Substitutions in a nanobody against a Marinobacter monooxygenase

The site on the antibiotic biosynthesis monooxygenase from Marinobacter posed a problem of shape and charge. Its mostly helical surface mixed alanines and glycines, which offer little to grip, with aromatic rings and glutamates. A binder had to cover nonpolar patches while accommodating the polar groups beside them. All structures and binding outcomes here came from computational prediction, and none was measured in an assay.

Target: MIAREWKCRVPEAHSAGFTGYLYETGIKDSSATPGFLGAQIFRRSLPAKIELTLITYWDKLESIKAFAGNDISRARLYPEDEVYELEPDLSVQHYEVIEHQFSAEQRG

Starting nanobody: QVQLVESGGGLVQAGGSLRLSCAASGFTSRTPNSYWYRQAPGKEREWVAAIGRIFGIAEYADSVKGRFTISRDNAKNTVYLQMNSLKPEDTAVYYCYVILGKKYWGQGTQVTVSA

Modelled complex:
Amino acid sequence: MIAREWKCRVPEAHSAGFTGYLYETGIKDSSATPGFLGAQIFRRSLPAKIELTLITYWDKLESIKAFAGNDISRARLYPEDEVYELEPDLSVQHYEVIEHQFSAEQRG
Amino acid sequence: QVQLVESGGGLVQAGGSLRLSCAASGFTSRTPNSYWYRQAPGKEREWVAAIGRIFGIAEYADSVKGRFTISRDNAKNTVYLQMNSLKPEDTAVYYCYVILGKKYWGQGTQVTVSA
């Protein structure tokens, strides 16, 4: 299982709206791609900004290429990102998931 | 065309309450990502509150947290700002602002809080 990590920042005012936009674009497009296993959005406060982290889970690296193209290290950005004053990371990190443990009701 | 019409502004004494409304038209399904901003004379426009279209998550500026509540009625395409425990510092023109693909601003409604 592979985790794909993308980070960005938005003004606090746009955090709620962009979280919804991220679901409608990044998560929905990923979830329609064969090999997708799940997603999480993390949120933390920075000075005057909110950092959002999108984690997507995949069965293998090859499956990610159908979503992100041949250079999977590049972030896939969407046309309306500018209206949210998005500060995106342009690079994406990938991790082999060695182990995960959640309670039975939260297991993804 | 998208139109935003604010209402509910007025004169109120400190400690009082007002409810602002923003009626939106030209949207097809849900009330868009919606925001309240305000501008006091001689100051820059500042963000007050936001509500997200998809999850309904509400966010507030620190200066109004615990006193103001943003909400929406999707059936009426209307966003509300309930303002409680009003202070003279809340005196401003209040603007409705929405995002769905593009940015849209209302004309504003005056709120005046007397000491």
């Amino acid at each position: 299982m592979i985790a794909r990590e993308w980070k960005c920042r938005v003004p606090e005012a746009h955090s709620a709206g962009f979280t919804g936009y991220l679901y409608e674009t990044g998560i929905k497009d990923s979830s329609a791609t064969p090999g997708f296993l799940g997603a999480q959005i993390f949120r933390r406060s920075l000075p005057a900004k909110i950092e959002l982290t999108l984690i997507t889970y995949w069965d293998k690296l090859e499956s990610i290429k159908a979503f992100a193209g041949n250079d999977i290290s590049r972030a896939r950005l969407y046309p309306e990102d500018e209206v949210y004053e998005l500060e995106p990371d342009l690079s994406v990190q990938h991790y082999e998931v060695i182990e995960h443990q959640f309670s039975a009701e939260q297991r993804g | 065309q998208v139109q935003l019409v604010e209402s509910g502004g007025g004169l109120v004494q400190a400690g009082g309450s007002l409810r602002l409304s923003c009626a939106a038209s030209g949207f097809t399904s849900r009330t868009p990502n919606s925001y309240w901003y305000r501008q006091a004379p001689g100051k820059e426009r500042e963000w007050v509150a936001a509500i997200g279209r998809i999850f309904g998550i509400a966010e507030y500026a620190d200066s109004v947290k615990g006193r103001f509540t943003i909400s929406r009625d999707n059936a009426k395409n209307t966003v509300y700002l309930q303002m409680n425990s009003l202070k003279p510092e809340d005196t401003a023109v209040y603007y409705c602002y929405v995002i769905l693909g593009k940015k849209y601003w209302g004309q504003g409604t005056q709120v005046t809080v007397s000491a």

Numbering is sequential along each chain, without antibody conventions. Residues belong to the nanobody unless marked as the target's. The baseline was the best design at each point.

Round 1. Tryptophan went in place of Tyr35, leucine in place of Ile54 and alanine in place of Ile99. Tyr35 (CDR1) had hydrogen-bonded to target His14, Ile54 (CDR2) had lain against target Gly20, Tyr23 and Glu24, and Ile99 (CDR3) against target Val83. Against the baseline, the trio likely lost heavily on binding. No reliable pose emerged, and with all three loops altered, the cause was unclear.

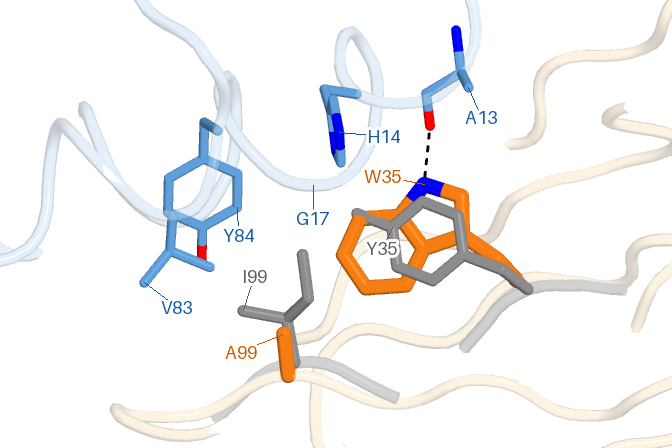
Tryptophan at 35 and alanine at 99 near target His14 and Val83, with old side chains gray, new ones orange and target residues blue. In every panel, a dashed line is a polar contact in that particular model; the text follows the consensus of the predictions, so the two can differ.

Round 2. Arginine was put in place of Tyr35, the partner of target His14, and aspartate in place of Gly52 (CDR2), which had grazed target Ala16 and Gly17. The predicted consequence for complex formation was a large loss. The binder could not be placed with confidence; either charge may have been hard to bury.

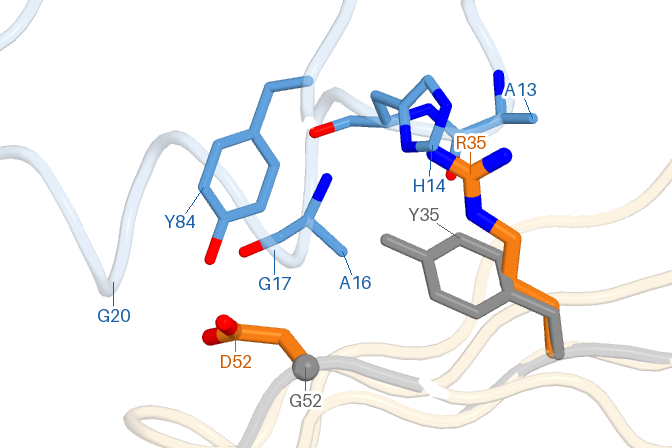
Arginine at 35 and aspartate at 52, overlaid on the baseline pose near target His14, Ala16 and Gly17.

Round 3. Glutamine stood in place of Tyr35, beside target His14, and tyrosine in place of Ala50 (CDR2), which had brushed target Ala13. The pair appeared to render the binder far less potent in the prediction. Its pose was uncertain, perhaps through crowding at 50 or lost packing at 35.

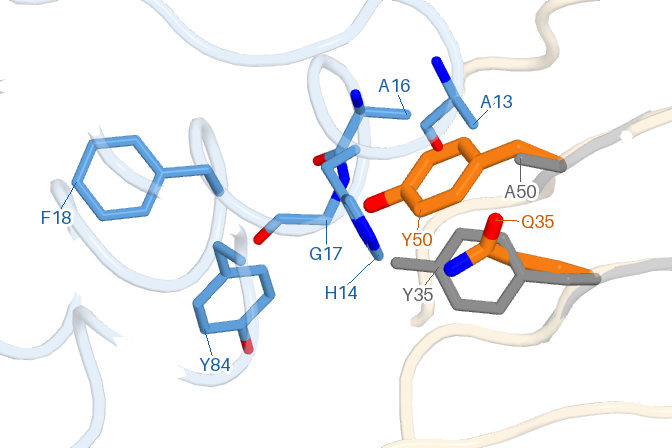
Glutamine at 35 and tyrosine at 50, overlaid on the baseline pose near target Ala13 and His14.

Round 4. This round put serine in place of Arg53, valine in place of Ile54, asparagine in place of Phe55 and serine in place of Gly101. Arg53 had formed a salt bridge with target Glu24, Ile54 and Phe55 had covered target Gly20 and Tyr23, and Gly101 (CDR3) had skimmed target Glu80. The set likely bound far worse than the baseline, with no dependable pose. Removing both a salt bridge and an aromatic ring from CDR2 was a plausible cause.

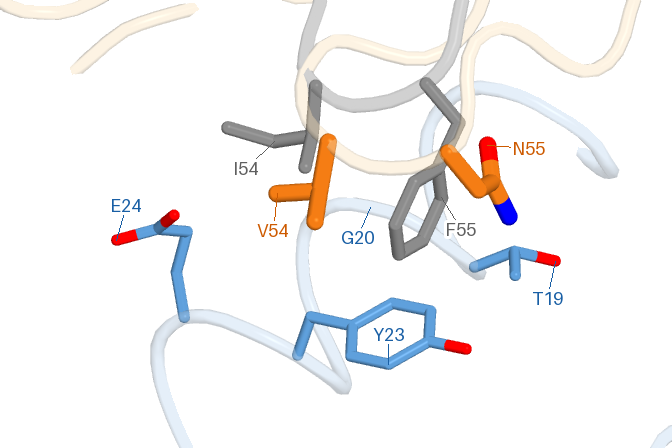
Valine at 54 and asparagine at 55 beside target Thr19, Gly20, Tyr23 and Glu24.

Round 5. Lysine went in place of Tyr35, which had both packed against and hydrogen-bonded to target His14. The computed effect on complex formation was a large loss, leaving no credible pose. This lone substitution suggested that a flexible, charged chain was a poor way to cover the histidine.

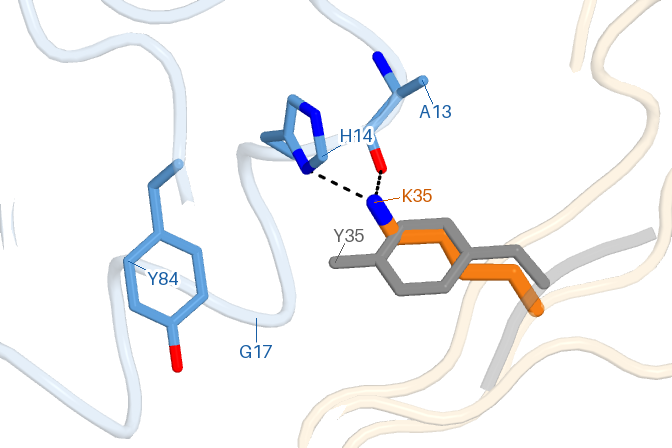
Lysine at 35 near target Ala13 and His14.

Round 6. Tyrosine was put in place of Asn33 (CDR1), aspartate in place of Gly52 and asparagine in place of Gly101. Asn33 had rested on target Gly17 and hydrogen-bonded to target Tyr84; the glycines had made only glancing contacts. The modelled binder became far less potent, and its placement was unresolved. Added bulk at 33 or 52 may have kept it off the helix.

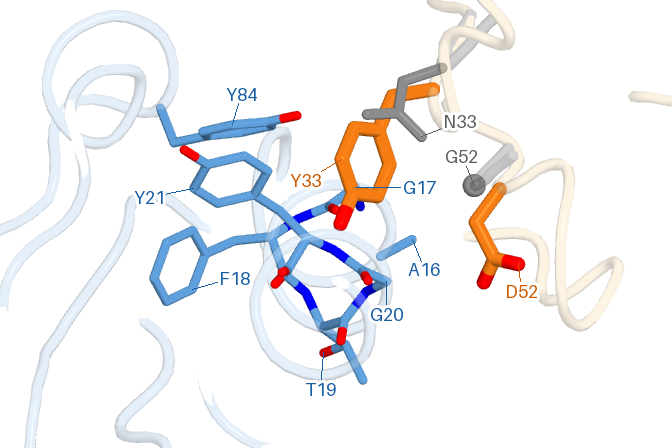
Tyrosine at 33 and aspartate at 52, overlaid on the baseline pose near target Ala16, Gly17 and Tyr84.

Round 7. Tyrosine stood in place of Phe55, whose ring had covered target Thr19, Gly20 and Tyr23. Against the baseline, it likely tied on binding, and Phe55 stayed. The new ring kept the same partners, so the hydroxyl apparently added little.

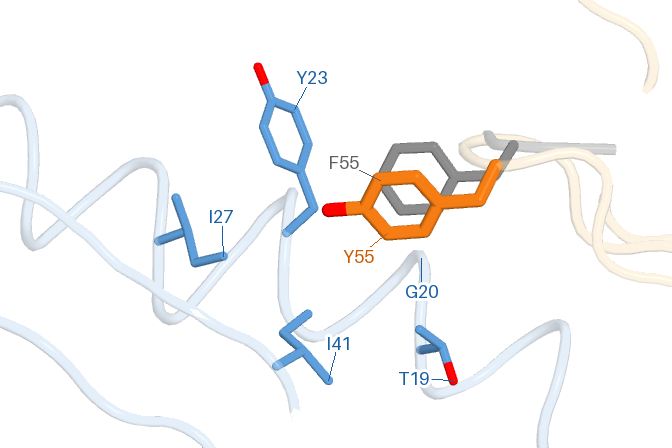
Tyrosine at 55 beside target Thr19, Gly20 and Tyr23.

Round 8. Valine went in place of Ile54, which had touched target Gly20, Tyr23 and Glu24. The predicted consequence for complex formation was a gain, and this became the baseline. Val54 kept target Gly20 and Glu24 but gave up Tyr23. The shorter branched side chain may have fitted the helix more easily.

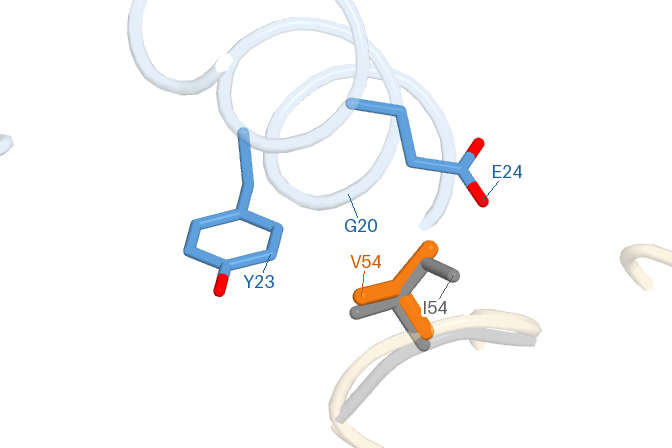
Valine at 54 beside target Gly20, Tyr23 and Glu24.

Round 9. CDR2 received leucine in place of Val54, tyrosine in place of Phe55, leucine in place of Ile57 and aspartate in place of Glu59. The first two positions had shared target Gly20, Ile57 had covered target Ala16, and Glu59 had touched target Ser15 and paired with target Arg43. The set left the binder far less potent by prediction, without a trustworthy pose. Tyrosine had been tolerated alone, so suspicion fell on the leucines or on aspartate's shorter reach.

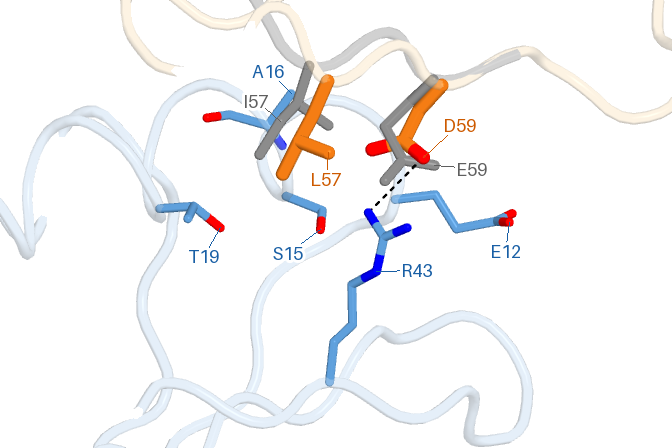
Leucine at 57 and aspartate at 59 near target Ser15, Ala16 and Arg43.

Round 10. Leucine was put in place of Ala50, phenylalanine in place of Val54, threonine in place of Ile57 and phenylalanine in place of Ile99. The old residues had met target Ala13 (lightly), Gly20 and Glu24, Ala16, and Val83, respectively. The variant likely lost to the baseline by a wide margin. No pose was convincing, possibly because the enlarged side chains crowded the interface.

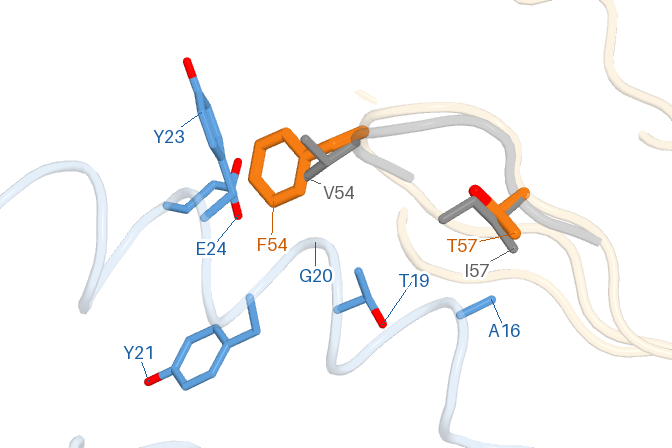
Phenylalanine at 54 and threonine at 57, overlaid on the baseline pose near target Ala16, Gly20 and Glu24.

Round 11. Asparagine stood in place of Gly52, next to target Ala16 and Gly17, and tyrosine in place of Val54, which had rested on target Gly20 and Glu24. Predicted complex formation suffered a large loss, with no settled pose. Both substitutions added volume where CDR2 probably had little room.

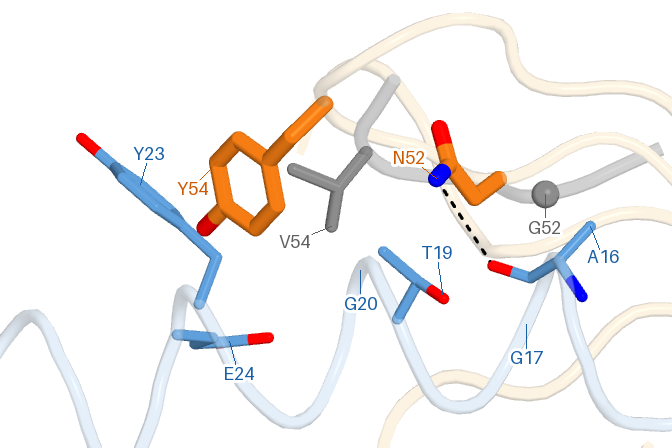
Asparagine at 52 and tyrosine at 54 near target Ala16, Gly17, Gly20 and Glu24.

Round 12. Aspartate went in place of Asn33, isoleucine in place of Tyr35 and serine in place of Gly101. Asn33 and Tyr35 had hydrogen-bonded to target Tyr84 and His14, respectively, while Gly101 had no lasting contact in this baseline. The trio made the binder more potent in the model and was carried forward. Asp33 kept the hydrogen bond and packed against target Gly17, Ile35 met target Ala13, and Ser101 grazed target Glu80 and Val83. Tyr97 now hydrogen-bonded to target His14, Glu59 bonded to the backbone of target Ala16, and Asp62 no longer sat near the like charge of target Glu12. The binder seemed to have reseated, though no single substitution could be credited.

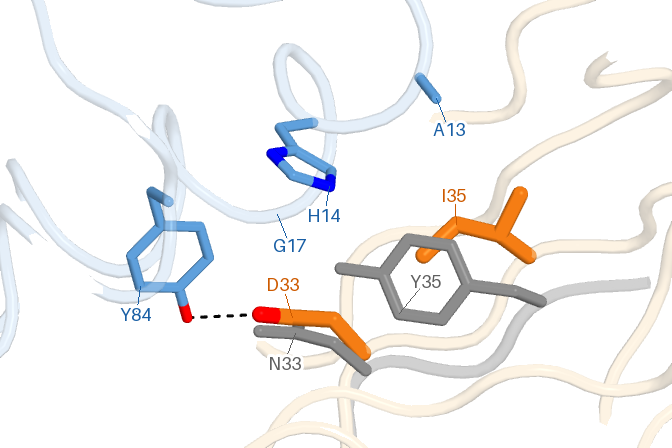
Aspartate at 33 and isoleucine at 35 near target Ala13, His14, Gly17 and Tyr84.

Round 13. Asparagine was put in place of Asp33, the partner of target Gly17 and Tyr84, and isoleucine in place of Val54, over target Gly20 and Glu24. Against the baseline, the pair likely lost badly on binding and gave no reliable pose. Both residues had served in the starting design, so their effect probably depended on their neighbours.

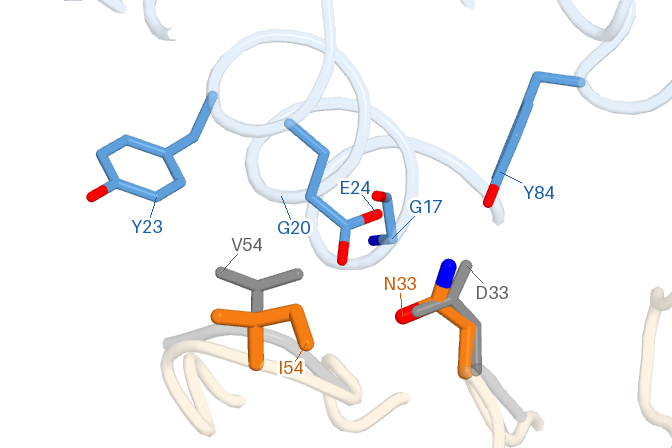
Asparagine at 33 and isoleucine at 54, overlaid on the baseline pose near target Gly17, Gly20, Glu24 and Tyr84.

Round 14. Threonine stood in place of Ile57, which had covered target Ala16, and serine in place of Lys103 (CDR3), which had touched target Val83 and formed a salt bridge with target Glu85. The computed consequence for complex formation was a gain, and both were kept. Thr57 and Ser103 only brushed target Ala16 and Val83, respectively. Target His14 also lost its hydrogen bond to Tyr97 and its packing with Ile99. These thinner contacts did not explain the gain.

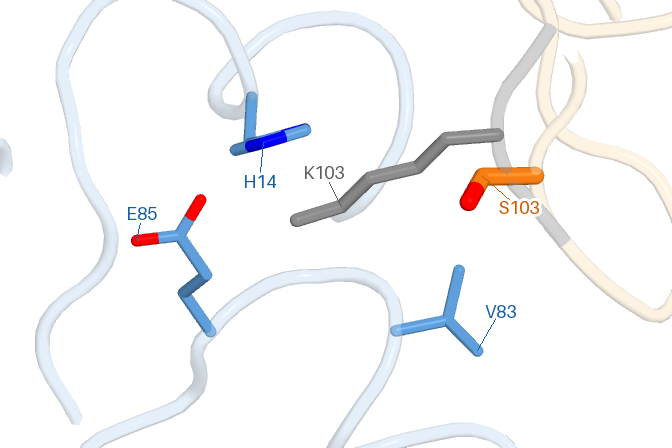
Serine at 103 near target His14, Val83 and Glu85.

Round 15. This round put glycine in place of Thr28, lysine in place of Arg30 and tyrosine in place of Pro32, all in CDR1, and arginine in place of Leu100 in CDR3. Arg30 had paired with target Glu24 and Leu100 had skimmed target Glu80; the others had no lasting contact. The set rendered the binder more potent by prediction and became the baseline. None of the new residues held the target steadily, but Ser101 gained a hydrogen bond to target Glu80, hinting at an indirect effect on loop shape.

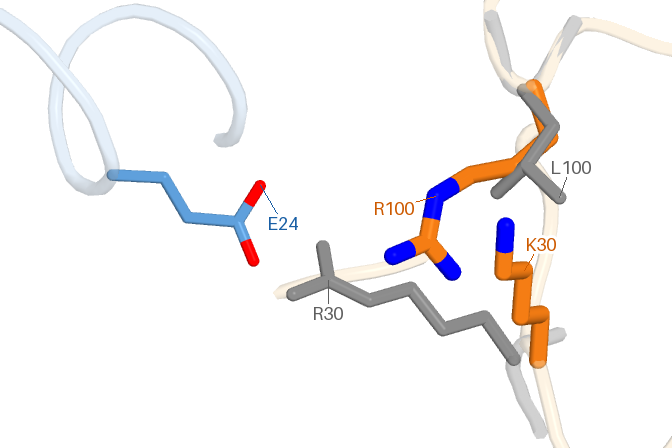
Lysine at 30 and arginine at 100, shown with target Glu24.

Round 16. Tyrosine went in place of Asp33, which had engaged target Gly17 and Tyr84, and glutamate in place of Ser103, at the edge of target Val83. The pair likely bound far worse than the baseline, and the pose was indeterminate. The ring may have been too large, or the acid repelled by target Glu85.

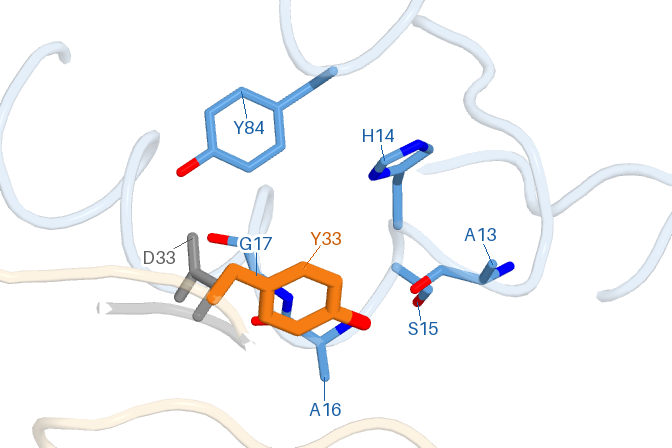
Tyrosine at 33, overlaid on the baseline pose near target Gly17 and Tyr84.

Round 17. Asparagine was put in place of Asp33, tyrosine in place of Ile35, isoleucine in place of Val54 and leucine in place of Ser101. The old residues had engaged target Gly17 and Tyr84, Ala13 and His14, Gly20 and Glu24, and Glu80, respectively. The predicted effect on complex formation was a large loss. Asn33 and Ile54 kept the same partners, Tyr35 hydrogen-bonded to target His14, and Thr57 packed against target Ala16. Leu101 retained a backbone hydrogen bond to target Glu80 but could offer none from its side chain. Glu59 lost target Ala16 and Tyr97 lost target His14, suggesting that the seating gained in round 12 had been partly undone.

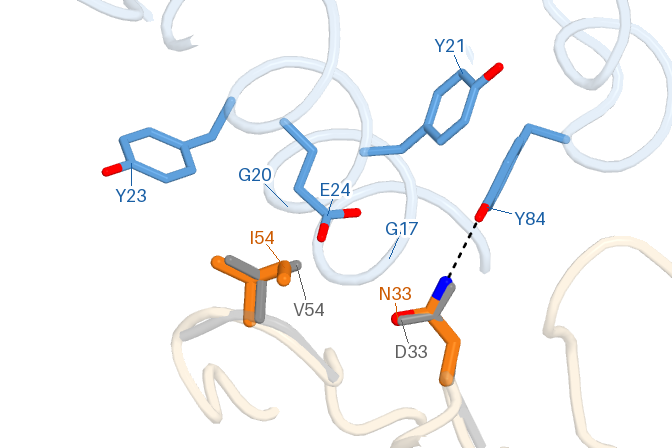
Asparagine at 33 and isoleucine at 54 near target Gly17, Gly20, Glu24 and Tyr84.

Round 18. Valine stood in place of Ile35, which had packed against target Ala13 and His14. The modelled binder was about equally potent, and Ile35 stayed. Val35 touched only target Ala13, while Ile99 picked up target His14, perhaps compensating.

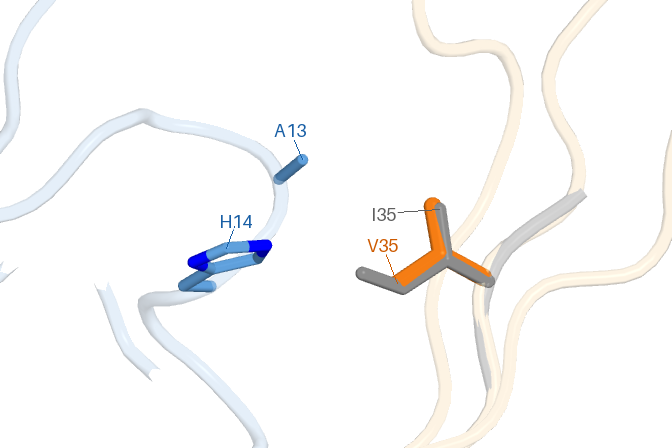
Valine at 35 beside target Ala13 and His14.

The best design came from round 15 and carried the substitutions of rounds 8, 12, 14 and 15. It had a confidently modelled interface and was predicted to bind far better than the start.

Final nanobody: QVQLVESGGGLVQAGGSLRLSCAASGFGSKTYDSIWYRQAPGKEREWVAAIGRVFGTAEYADSVKGRFTISRDNAKNTVYLQMNSLKPEDTAVYYCYVIRSKSYWGQGTQVTVSA

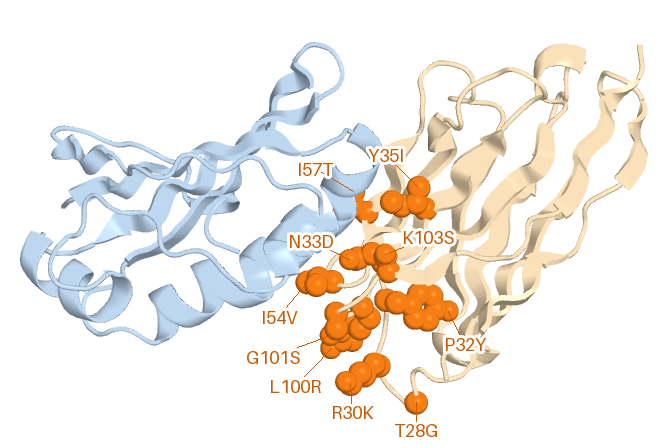
The final complex, with the target pale blue, the binder pale orange and side chains that differ from the start as orange spheres.

The predictions favored compact side chains against the target helix: aspartate at 33 for target Gly17 and Tyr84, isoleucine or valine at 35 for target Ala13, and valine at 54 for target Gly20 and Glu24. Phenylalanine or tyrosine at 55 covered target Thr19, Gly20 and Tyr23. Framework Trp47 packed against target Glu12 and Ala13, Tyr97 against target His14, and Ile99 against target Val83 and Tyr84. Polar anchors joined Arg53 to target Glu24, Glu59 to target Arg43 and Ala16, and Ser101 to target Glu80. The predictions disfavored lysine at 35. They also argued against other long polar chains or tryptophan there, and against added bulk at 33, 50, 52 and 54, although those substitutions were tested only in combination.